# Nanobody design against small ribosomal subunit protein uS8

The target was small ribosomal subunit protein uS8 from Candidatus Vogelbacteria.

Target sequence: MTSTDPISNMIIALKNAGMVNKPSTTLPSSKLRLAIAELLVRQGYLDGITKKGKGVKRFMELSLAYKNGKPRIVDVRRVSKPSRRIYKGVRDILSIRQGHGLAVYSTPAGLLTGSEARKANVGGELLFTLW

Starting nanobody, numbered sequentially along the chain: EVQLLESGGGLVQPGGSLRLSCAASGRTDDILAMGWFRQAPGKGREFVATIRLYNGRTYYGDSVKGRFTISRDNSKNTAYLQMNSLRAEDTAVYYCAASSIIIPGPLPPEKYEYWGQGTQVTVSS

This is the structural model for those sequences.
Amino acid sequence: MTSTDPISNMIIALKNAGMVNKPSTTLPSSKLRLAIAELLVRQGYLDGITKKGKGVKRFMELSLAYKNGKPRIVDVRRVSKPSRRIYKGVRDILSIRQGHGLAVYSTPAGLLTGSEARKANVGGELLFTLW
Amino acid sequence: EVQLLESGGGLVQPGGSLRLSCAASGRTDDILAMGWFRQAPGKGREFVATIRLYNGRTYYGDSVKGRFTISRDNSKNTAYLQMNSLRAEDTAVYYCAASSIIIPGPLPPEKYEYWGQGTQVTVSS
């Protein structure tokens, strides 16, 4: 397999870590992964990011958020894939009830949730949803 | 392995302004946040401001909100604290701090890994 989907790998790792009640999971550091991780921290799905590494390789330790002993990240769904990109205009932004998950978009204004994208009146590529 | 060097402190009259600088050197590519704390005589260390280097998001202590502005120049690995409308109670040693950690709010001082030597700010008429 010569191609990968780093977004899919990241969100699946977060789901899997939550399923087994791990306090954190570690991923290679990159600009894209850091941007996603910081979005999840500000949205309450992660408790923190610690950048670290050994030698020349840099990693991120992502602290998972739990509520009442249950992970805030229950399930994930990759929407736009490298082989098939999915774009949404502002009118097509997914409506998700508060506290029932989020949709993450790549927009000209950066990585935004659906509610942030609607507020900024921009559309974008729907990267993934999580619940 | 990260060194922080503060500059810009000094003596200023009430109502005046100062700009502090904190230059980071060494292994700076893991730093995710920089901030300022201060310690007045006989008091504990007080949070002043922090900035996330990746996206520029800022947090301020209640006593300085609206008067102080933290900023960064990533090309110089430098954080700045613009202090306006200075008061006598702002007199303190100001410490720069840096961390490889992000949490939802401002980072508590015990989580900052790197600290500068401090620069004195004195506000006196």
């Amino acid at each position: 397999m010569t191609s990968t989907d780093p977004i899919s790998n990241m969100i699946i790792a977060l789901k899997n870590a939550g399923m087994v009640n791990k306090p954190s999971t570690t991923l290679p550091s990159s600009k894209l992964r850091l941007a996603i991780a910081e979005l999840l921290v500000r949205q309450g799905y992660l408790d923190g990011i610690t950048k670290k590494g050994k030698g020349v390789k840099r990693f991120m330790e992502l602290s998972l958020a739990y509520k009442n002993g249950k992970p805030r990240i229950v399930d994930v769904r990759r929407v736009s894939k490298p082989s098939r990109r999915i774009y949404k205009g502002v009118r097509d932004i997914l409506s998700i009830r508060q506290g029932h998950g989020l949709a993450v978009y790549s927009t000209p204004a950066g990585l935004l949730t659906g509610s942030e994208a609607r507020k900024a009146n921009v559309g974008g590529e729907l990267l993934f949803t999580l619940w | 392995e990260v060194q922080l060097l503060e500059s810009g402190g000094g003596l200023v009259q009430p109502g005046g302004s100062l700009r502090l600088s904190c230059a980071a050197s060494g292994r700076t590519d893991d730093i995710l946040a920089m901030g300022w704390f201060r310690q007045a005589p006989g008091k504990g260390r007080e949070f002043v401001a922090t900035i996330r280097l990746y996206n520029g998001r800022t947090y301020y202590g209640d006593s300085v909100k609206g008067r102080f502005t933290i900023s960064r120049d990533n090309s110089k690995n430098t954080a700045y604290l613009q202090m306006n409308s200075l008061r006598a109670e702002d007199t303190a040693v100001y410490y720069c701090a840096a961390s490889s950690i992000i949490i939802p709010g401002p980072l508590p001082p015990e989580k900052y890994e790197y600290w500068g030597q401090g620069t004195q700010v004195t506000v006196s008429s």

All structures and binding outcomes described here were predicted by computation rather than measured.

## Round 1: L32D

Leu32, in the binder's CDR1, rested against target Leu34 and Lys51. Replacing it with aspartate was predicted to impair binding, and the starting sequence remained the working design. The variant could not be placed reliably on the target. A short, charged side chain probably suited the nonpolar surface of target Leu34 poorly, even with a lysine nearby.

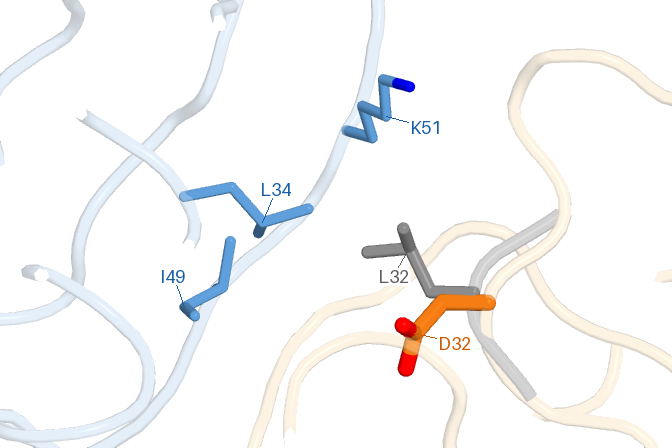
L32D overlaid on the earlier pose, with the old side chain gray, the new one orange and target Leu34, Ile49 and Lys51 blue. The close-ups each come from a single predicted structure, whose polar contacts are dashed; the text goes by what most predictions agree on, which may be fewer bonds.

## Round 2: L32F+P104E

The same binder leucine became phenylalanine, while CDR3 Pro104, which touched target Val41, became glutamate. The modelled interface deteriorated, and both edits were dropped. No dependable binding geometry emerged. The ring may have been too bulky, or the charge ill suited to a valine neighbour.

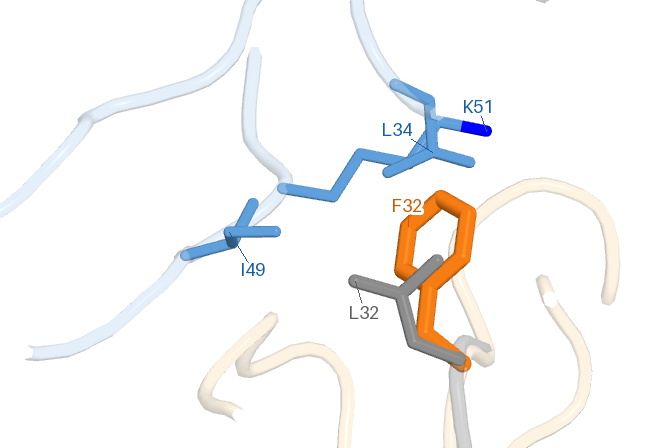
L32F overlaid on the earlier pose, beside target Leu34, Ile49 and Lys51.

## Round 3: D30E+I102L

Binder Asp30 formed a salt bridge with target Arg58. Binder Ile102 lay against target Ile49, and their backbones shared a hydrogen bond. Changing them to glutamate and leucine was predicted to destabilize the complex, so the working design stood. The new contacts were uncertain. Since charge and hydrophobicity were preserved, side-chain length or branching probably mattered at one or both sites.

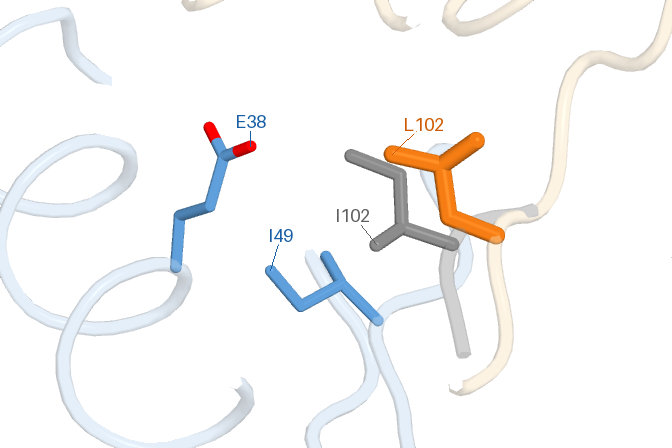
I102L overlaid on the earlier pose, with target Glu38 and Ile49.

## Round 4: Y54G+N55P

In the binder's CDR2, Tyr54 contacted target Ala35 and Asn55 hydrogen-bonded to target Glu38, both on a helix. Glycine and proline in their place were predicted to impair binding and were not kept. The variant's placement was unreliable. The pair removed both contacting side chains and may also have reshaped the loop, since glycine loosens a backbone and proline restricts it.

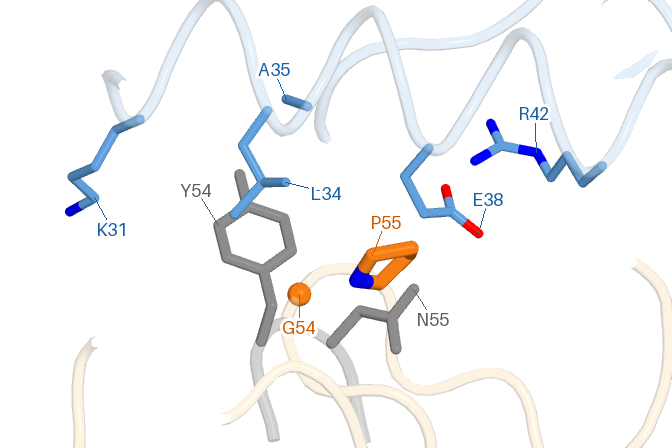
Y54G+N55P with target Lys31, Leu34, Ala35, Glu38 and Arg42.

## Round 5: R27Q+Y54R

Binder Arg27, near the like charge of target Arg58, became glutamine, and binder Tyr54, on target Ala35, became arginine. Predicted binding was essentially unchanged, and the working design stayed as it was.

Gln27 made no consistent target contact. Arg54 lay along target Leu34, Ala35 and Glu38 and formed a salt bridge with the glutamate. These seemingly favorable changes did not explain the lack of a gain.

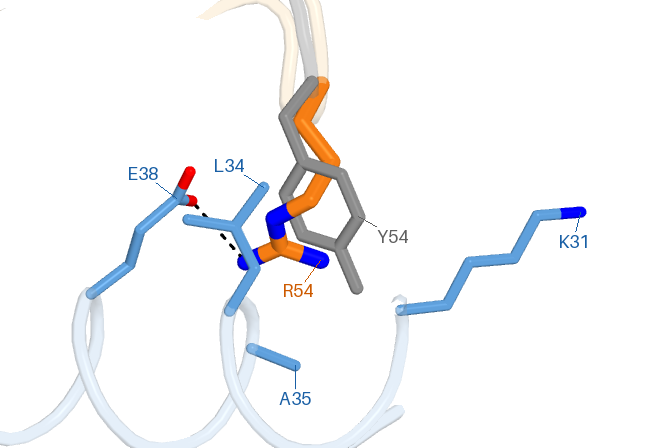
Y54R with target Lys31, Leu34, Ala35 and Glu38.

## Round 6: Y54V+P104L

Valine replaced binder Tyr54, next to target Ala35, and leucine replaced binder Pro104, next to target Val41. The modelled interface improved greatly, and this variant became the working design.

Val54 fitted against target Leu34, Ala35 and Glu38, while Leu104 leaned on target Arg42. Binder Leu32 also gained contact with target Ile49. A compact valine may have let the helix sit closer, and leucine could have covered the nonpolar stem of the arginine. Neither edit was tried alone, so the credit belonged to the pair.

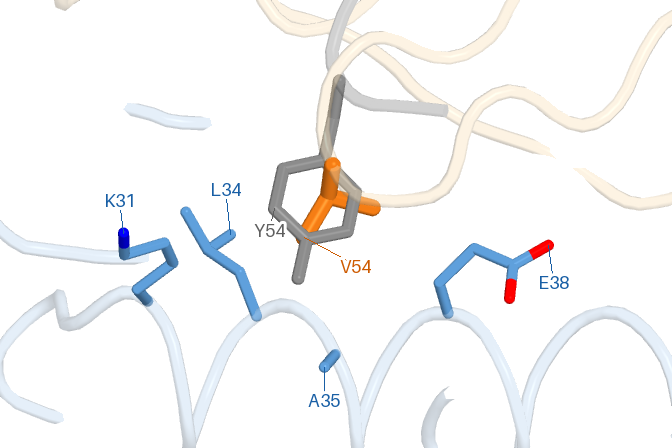
Y54V with target Lys31, Leu34, Ala35 and Glu38.

## Round 7: S100N

Ser100, in the binder's CDR3, shared a backbone-to-backbone hydrogen bond with Lys51 on a target strand. Asparagine here was predicted to stabilize the complex and joined the working design. Asn100 kept that bond and made a further hydrogen bond to the lysine's backbone. Its longer amide side chain probably reached the strand more readily than the serine hydroxyl did.

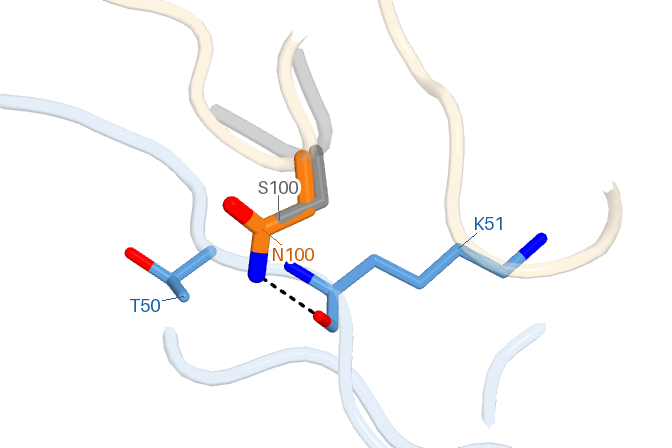
S100N beside target Thr50 and Lys51.

## Round 8: L32K+R57E

Binder Leu32, now nestled among target Leu34, Ile49 and Lys51, became lysine. CDR2 Arg57, which lay against target Arg42 despite their shared charge, became glutamate. Together the edits were predicted to impair binding severely, and they were discarded.

No trustworthy pose was obtained. As in round 1, a charge at binder position 32 may have disrupted a hydrophobic contact. Any attraction between the new glutamate and target Arg42 was evidently too little to rescue the pair.

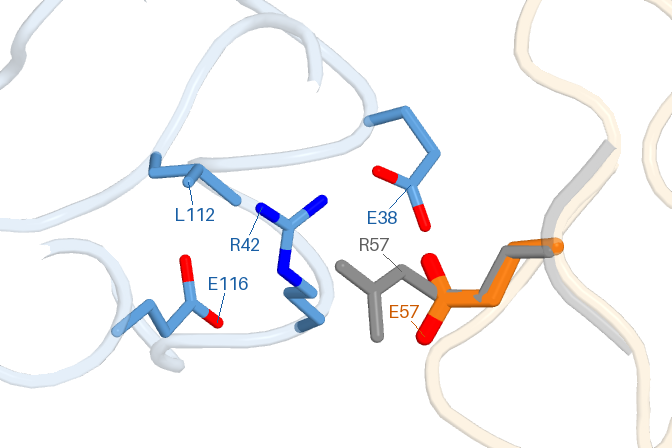
R57E overlaid on the earlier pose, with target Glu38, Arg42, Leu112 and Glu116.

## Round 9: I103L

Binder Ile103 only grazed target Val41, Asp47 and Gly48. With leucine there, the modelled interface held about level, and the edit was not adopted. Leu103 brushed the same residues just as lightly, which suggested that branching mattered little at so loose a contact.

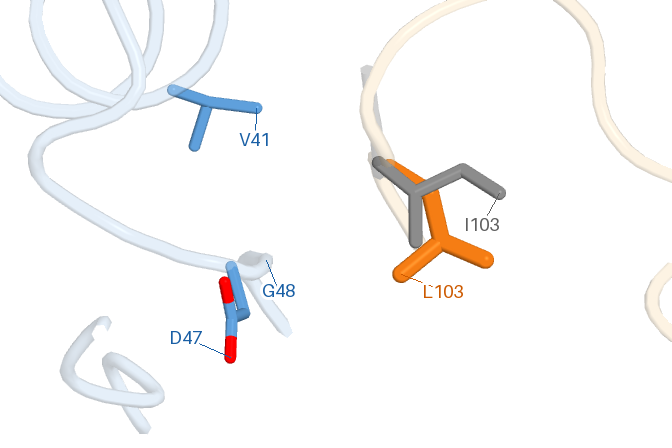
I103L near target Val41, Asp47 and Gly48.

## Round 10: D29Q

Binder Asp29 made a backbone hydrogen bond to target Lys51 and rested on target Arg58. Switching to glutamine made no appreciable difference to predicted binding, so aspartate stayed. Gln29 preserved both contacts, probably because neither required a negative side chain.

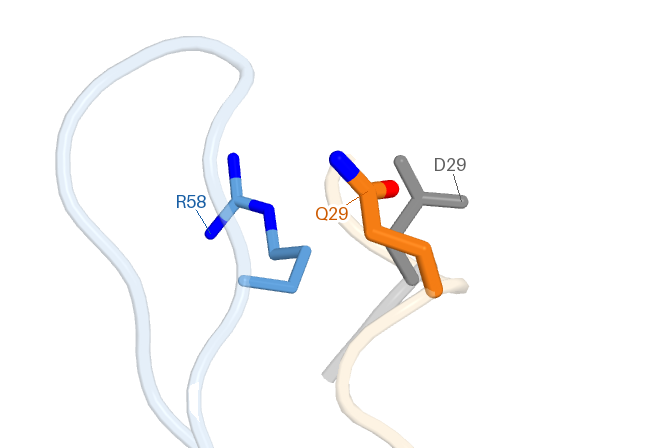
D29Q beside target Arg58.

## Round 11: D30H+I102W

Histidine replaced binder Asp30, the salt-bridge partner of target Arg58, and tryptophan replaced binder Ile102, which was paired with target Ile49. The modelled interface deteriorated sharply, and neither edit was retained. The variant had no well-defined position on the target. The large indole may have crowded the backbone pairing, although the histidine could also have been responsible.

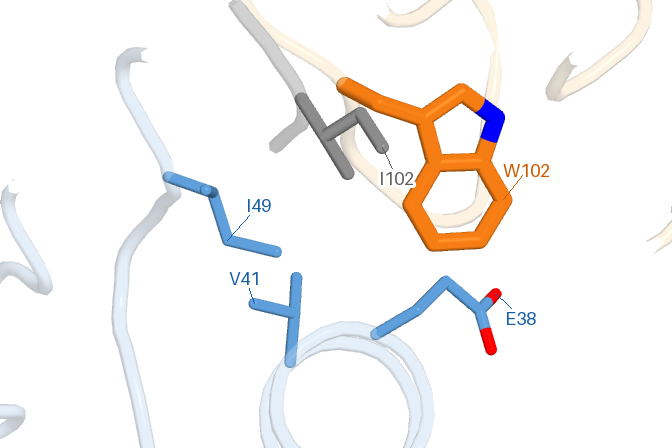
I102W overlaid on the earlier pose, with target Glu38, Val41 and Ile49.

## Round 12: D30N+A33V

Binder Asp30, still bridged to target Arg58, became asparagine, and binder Ala33, which had no persistent target contact, became valine. The pair was predicted to improve binding and was carried into the working design.

Asn30 settled against target Lys51 and Lys52 and hydrogen-bonded to the backbone of target Gly53, while binder Asp29 took over the salt bridge with target Arg58. CDR1 thus seemed to gain a hold on the target backbone while keeping a charge pair. Val33 made no lasting contact, but might have helped by shaping the loop.

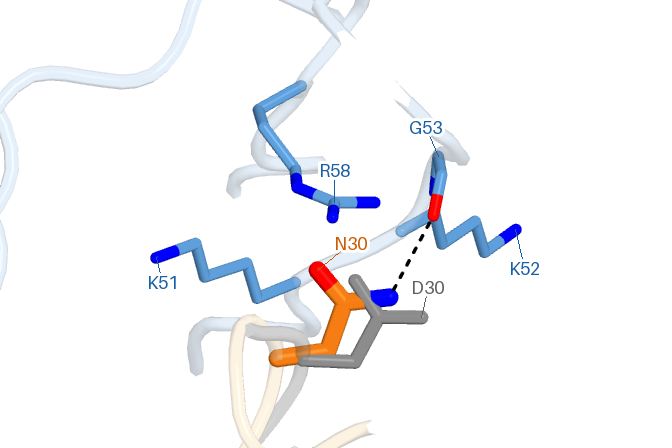
D30N with target Lys51, Lys52, Gly53 and Arg58.

## Round 13: R57F+I102G

Binder Arg57, which lay on target Arg42 and by now formed a salt bridge with target Glu116, became phenylalanine. Binder Ile102, against target Ile49, became glycine. This combination was predicted to destabilize the complex greatly and was rejected.

Phe57 still touched target Arg42 but could form no salt bridge. Gly102 kept the backbone bond to target Ile49 without the side-chain packing. Elsewhere, binder Arg52 lost its packing against target Glu38, binder Asn55 its hydrogen bond to that residue, and binder Val54 its contact with target Ala35. The local losses appeared to loosen CDR2 from the helix.

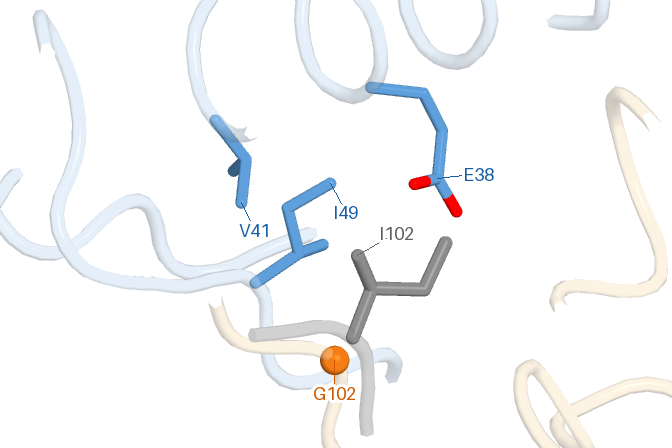
I102G with target Glu38, Val41 and Ile49.

## Round 14: R57S+L104F

Binder Arg57 and Leu104 both contacted target Arg42, and the former also reached target Glu116. When they became serine and phenylalanine, the modelled interface deteriorated, leaving the working design unchanged. Ser57 merely skimmed target Glu38, while Phe104 maintained contact with target Arg42. Losing the long arginine and its salt bridge was a plausible cause, though a cost from the ring could not be excluded.

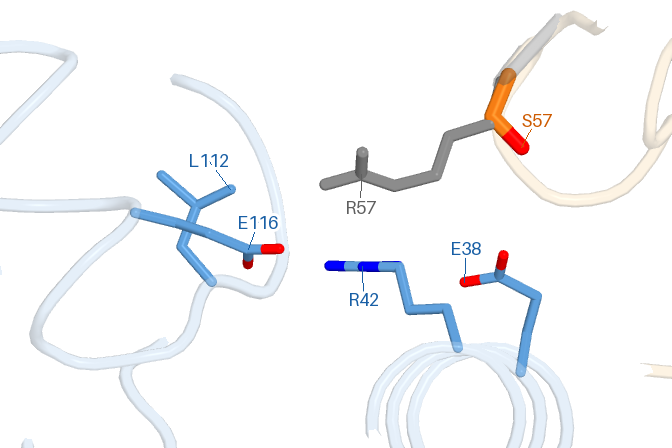
R57S with target Glu38, Arg42, Leu112 and Glu116.

## Round 15: N30F+R57D

Phenylalanine replaced binder Asn30, which touched target Lys51 and Lys52 and bonded to the Gly53 backbone. Aspartate replaced binder Arg57, the partner of target Arg42 and Glu116. The edits were predicted to impair binding and were set aside.

Phe30 spread over target Lys51, Lys52, Gly53 and Arg58 but lacked the hydrogen bond, and Asp57 scarcely reached target Arg42. Binder Leu32 lost target Ile49, and binder Arg52 lost both its packing and its salt bridge with target Glu38. The ring's broader contact apparently could not offset these losses.

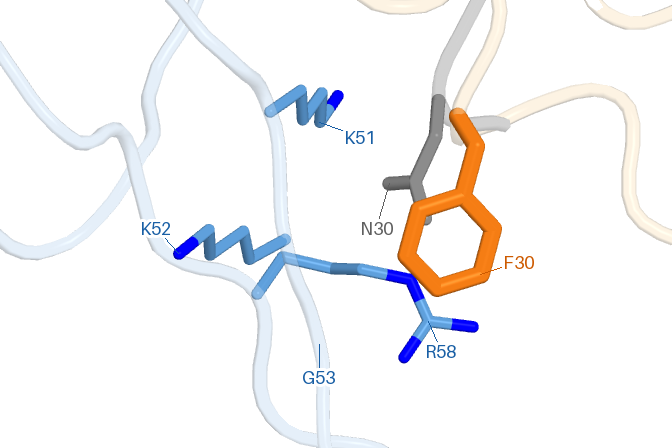
N30F with target Lys51, Lys52, Gly53 and Arg58.

## The resulting design

The best design overall carried D30N+A33V+Y54V+S100N+P104L. It was predicted to bind far better than the starting nanobody, and its interface was modelled with confidence.

Final sequence: EVQLLESGGGLVQPGGSLRLSCAASGRTDNILVMGWFRQAPGKGREFVATIRLVNGRTYYGDSVKGRFTISRDNSKNTAYLQMNSLRAEDTAVYYCAASNIIILGPLPPEKYEYWGQGTQVTVSS

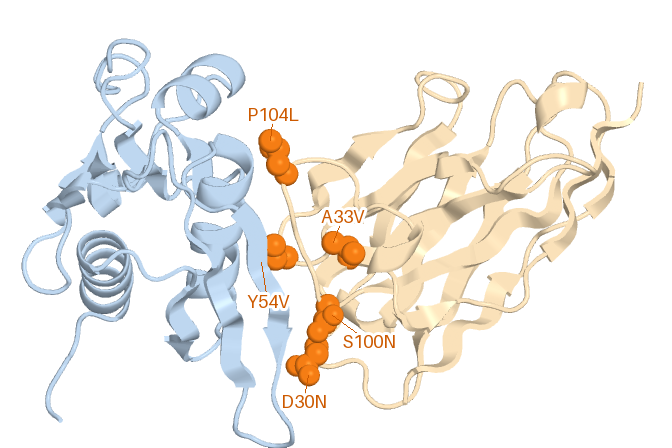
The whole final complex, with the target pale blue, the binder pale orange and side chains that differ from the start as orange spheres.

## What this target wanted from a binder

Along the target strand from Ile49 to Lys52, the predictions favored backbone hydrogen bonds supported by medium-sized aliphatic side chains. Binder Ile102 paired with target Ile49, binder Ile101 covered target Thr50, and binder Leu32 spanned the strand and target Leu34. Asparagine was favored over serine at binder position 100, the only gain traced to a single edit. Asparagine also suited binder position 30 when accompanied by Val33, with neighbouring Asp29 available to pair with target Arg58.

On the target helix from Leu34 to Arg42, the predictions favored binder Val54 and Leu104 together. Around them, binder Arg52 and Asn55 supplied polar partners for target Glu38, and binder Arg57 reached target Glu116. Its closeness to target Arg42 looked like a liability, yet every variant that replaced it fared worse, always with a second edit present.

The predictions argued against charge at binder position 32. They also disfavored paired edits that put phenylalanine at 32, leucine, tryptophan or glycine at 102, glutamate or a ring at 30, glutamate or phenylalanine at 104, or glycine and proline at 54 and 55, although individual blame remained uncertain. The edits tried at binder positions 27, 29 and 103 brought no predicted gain.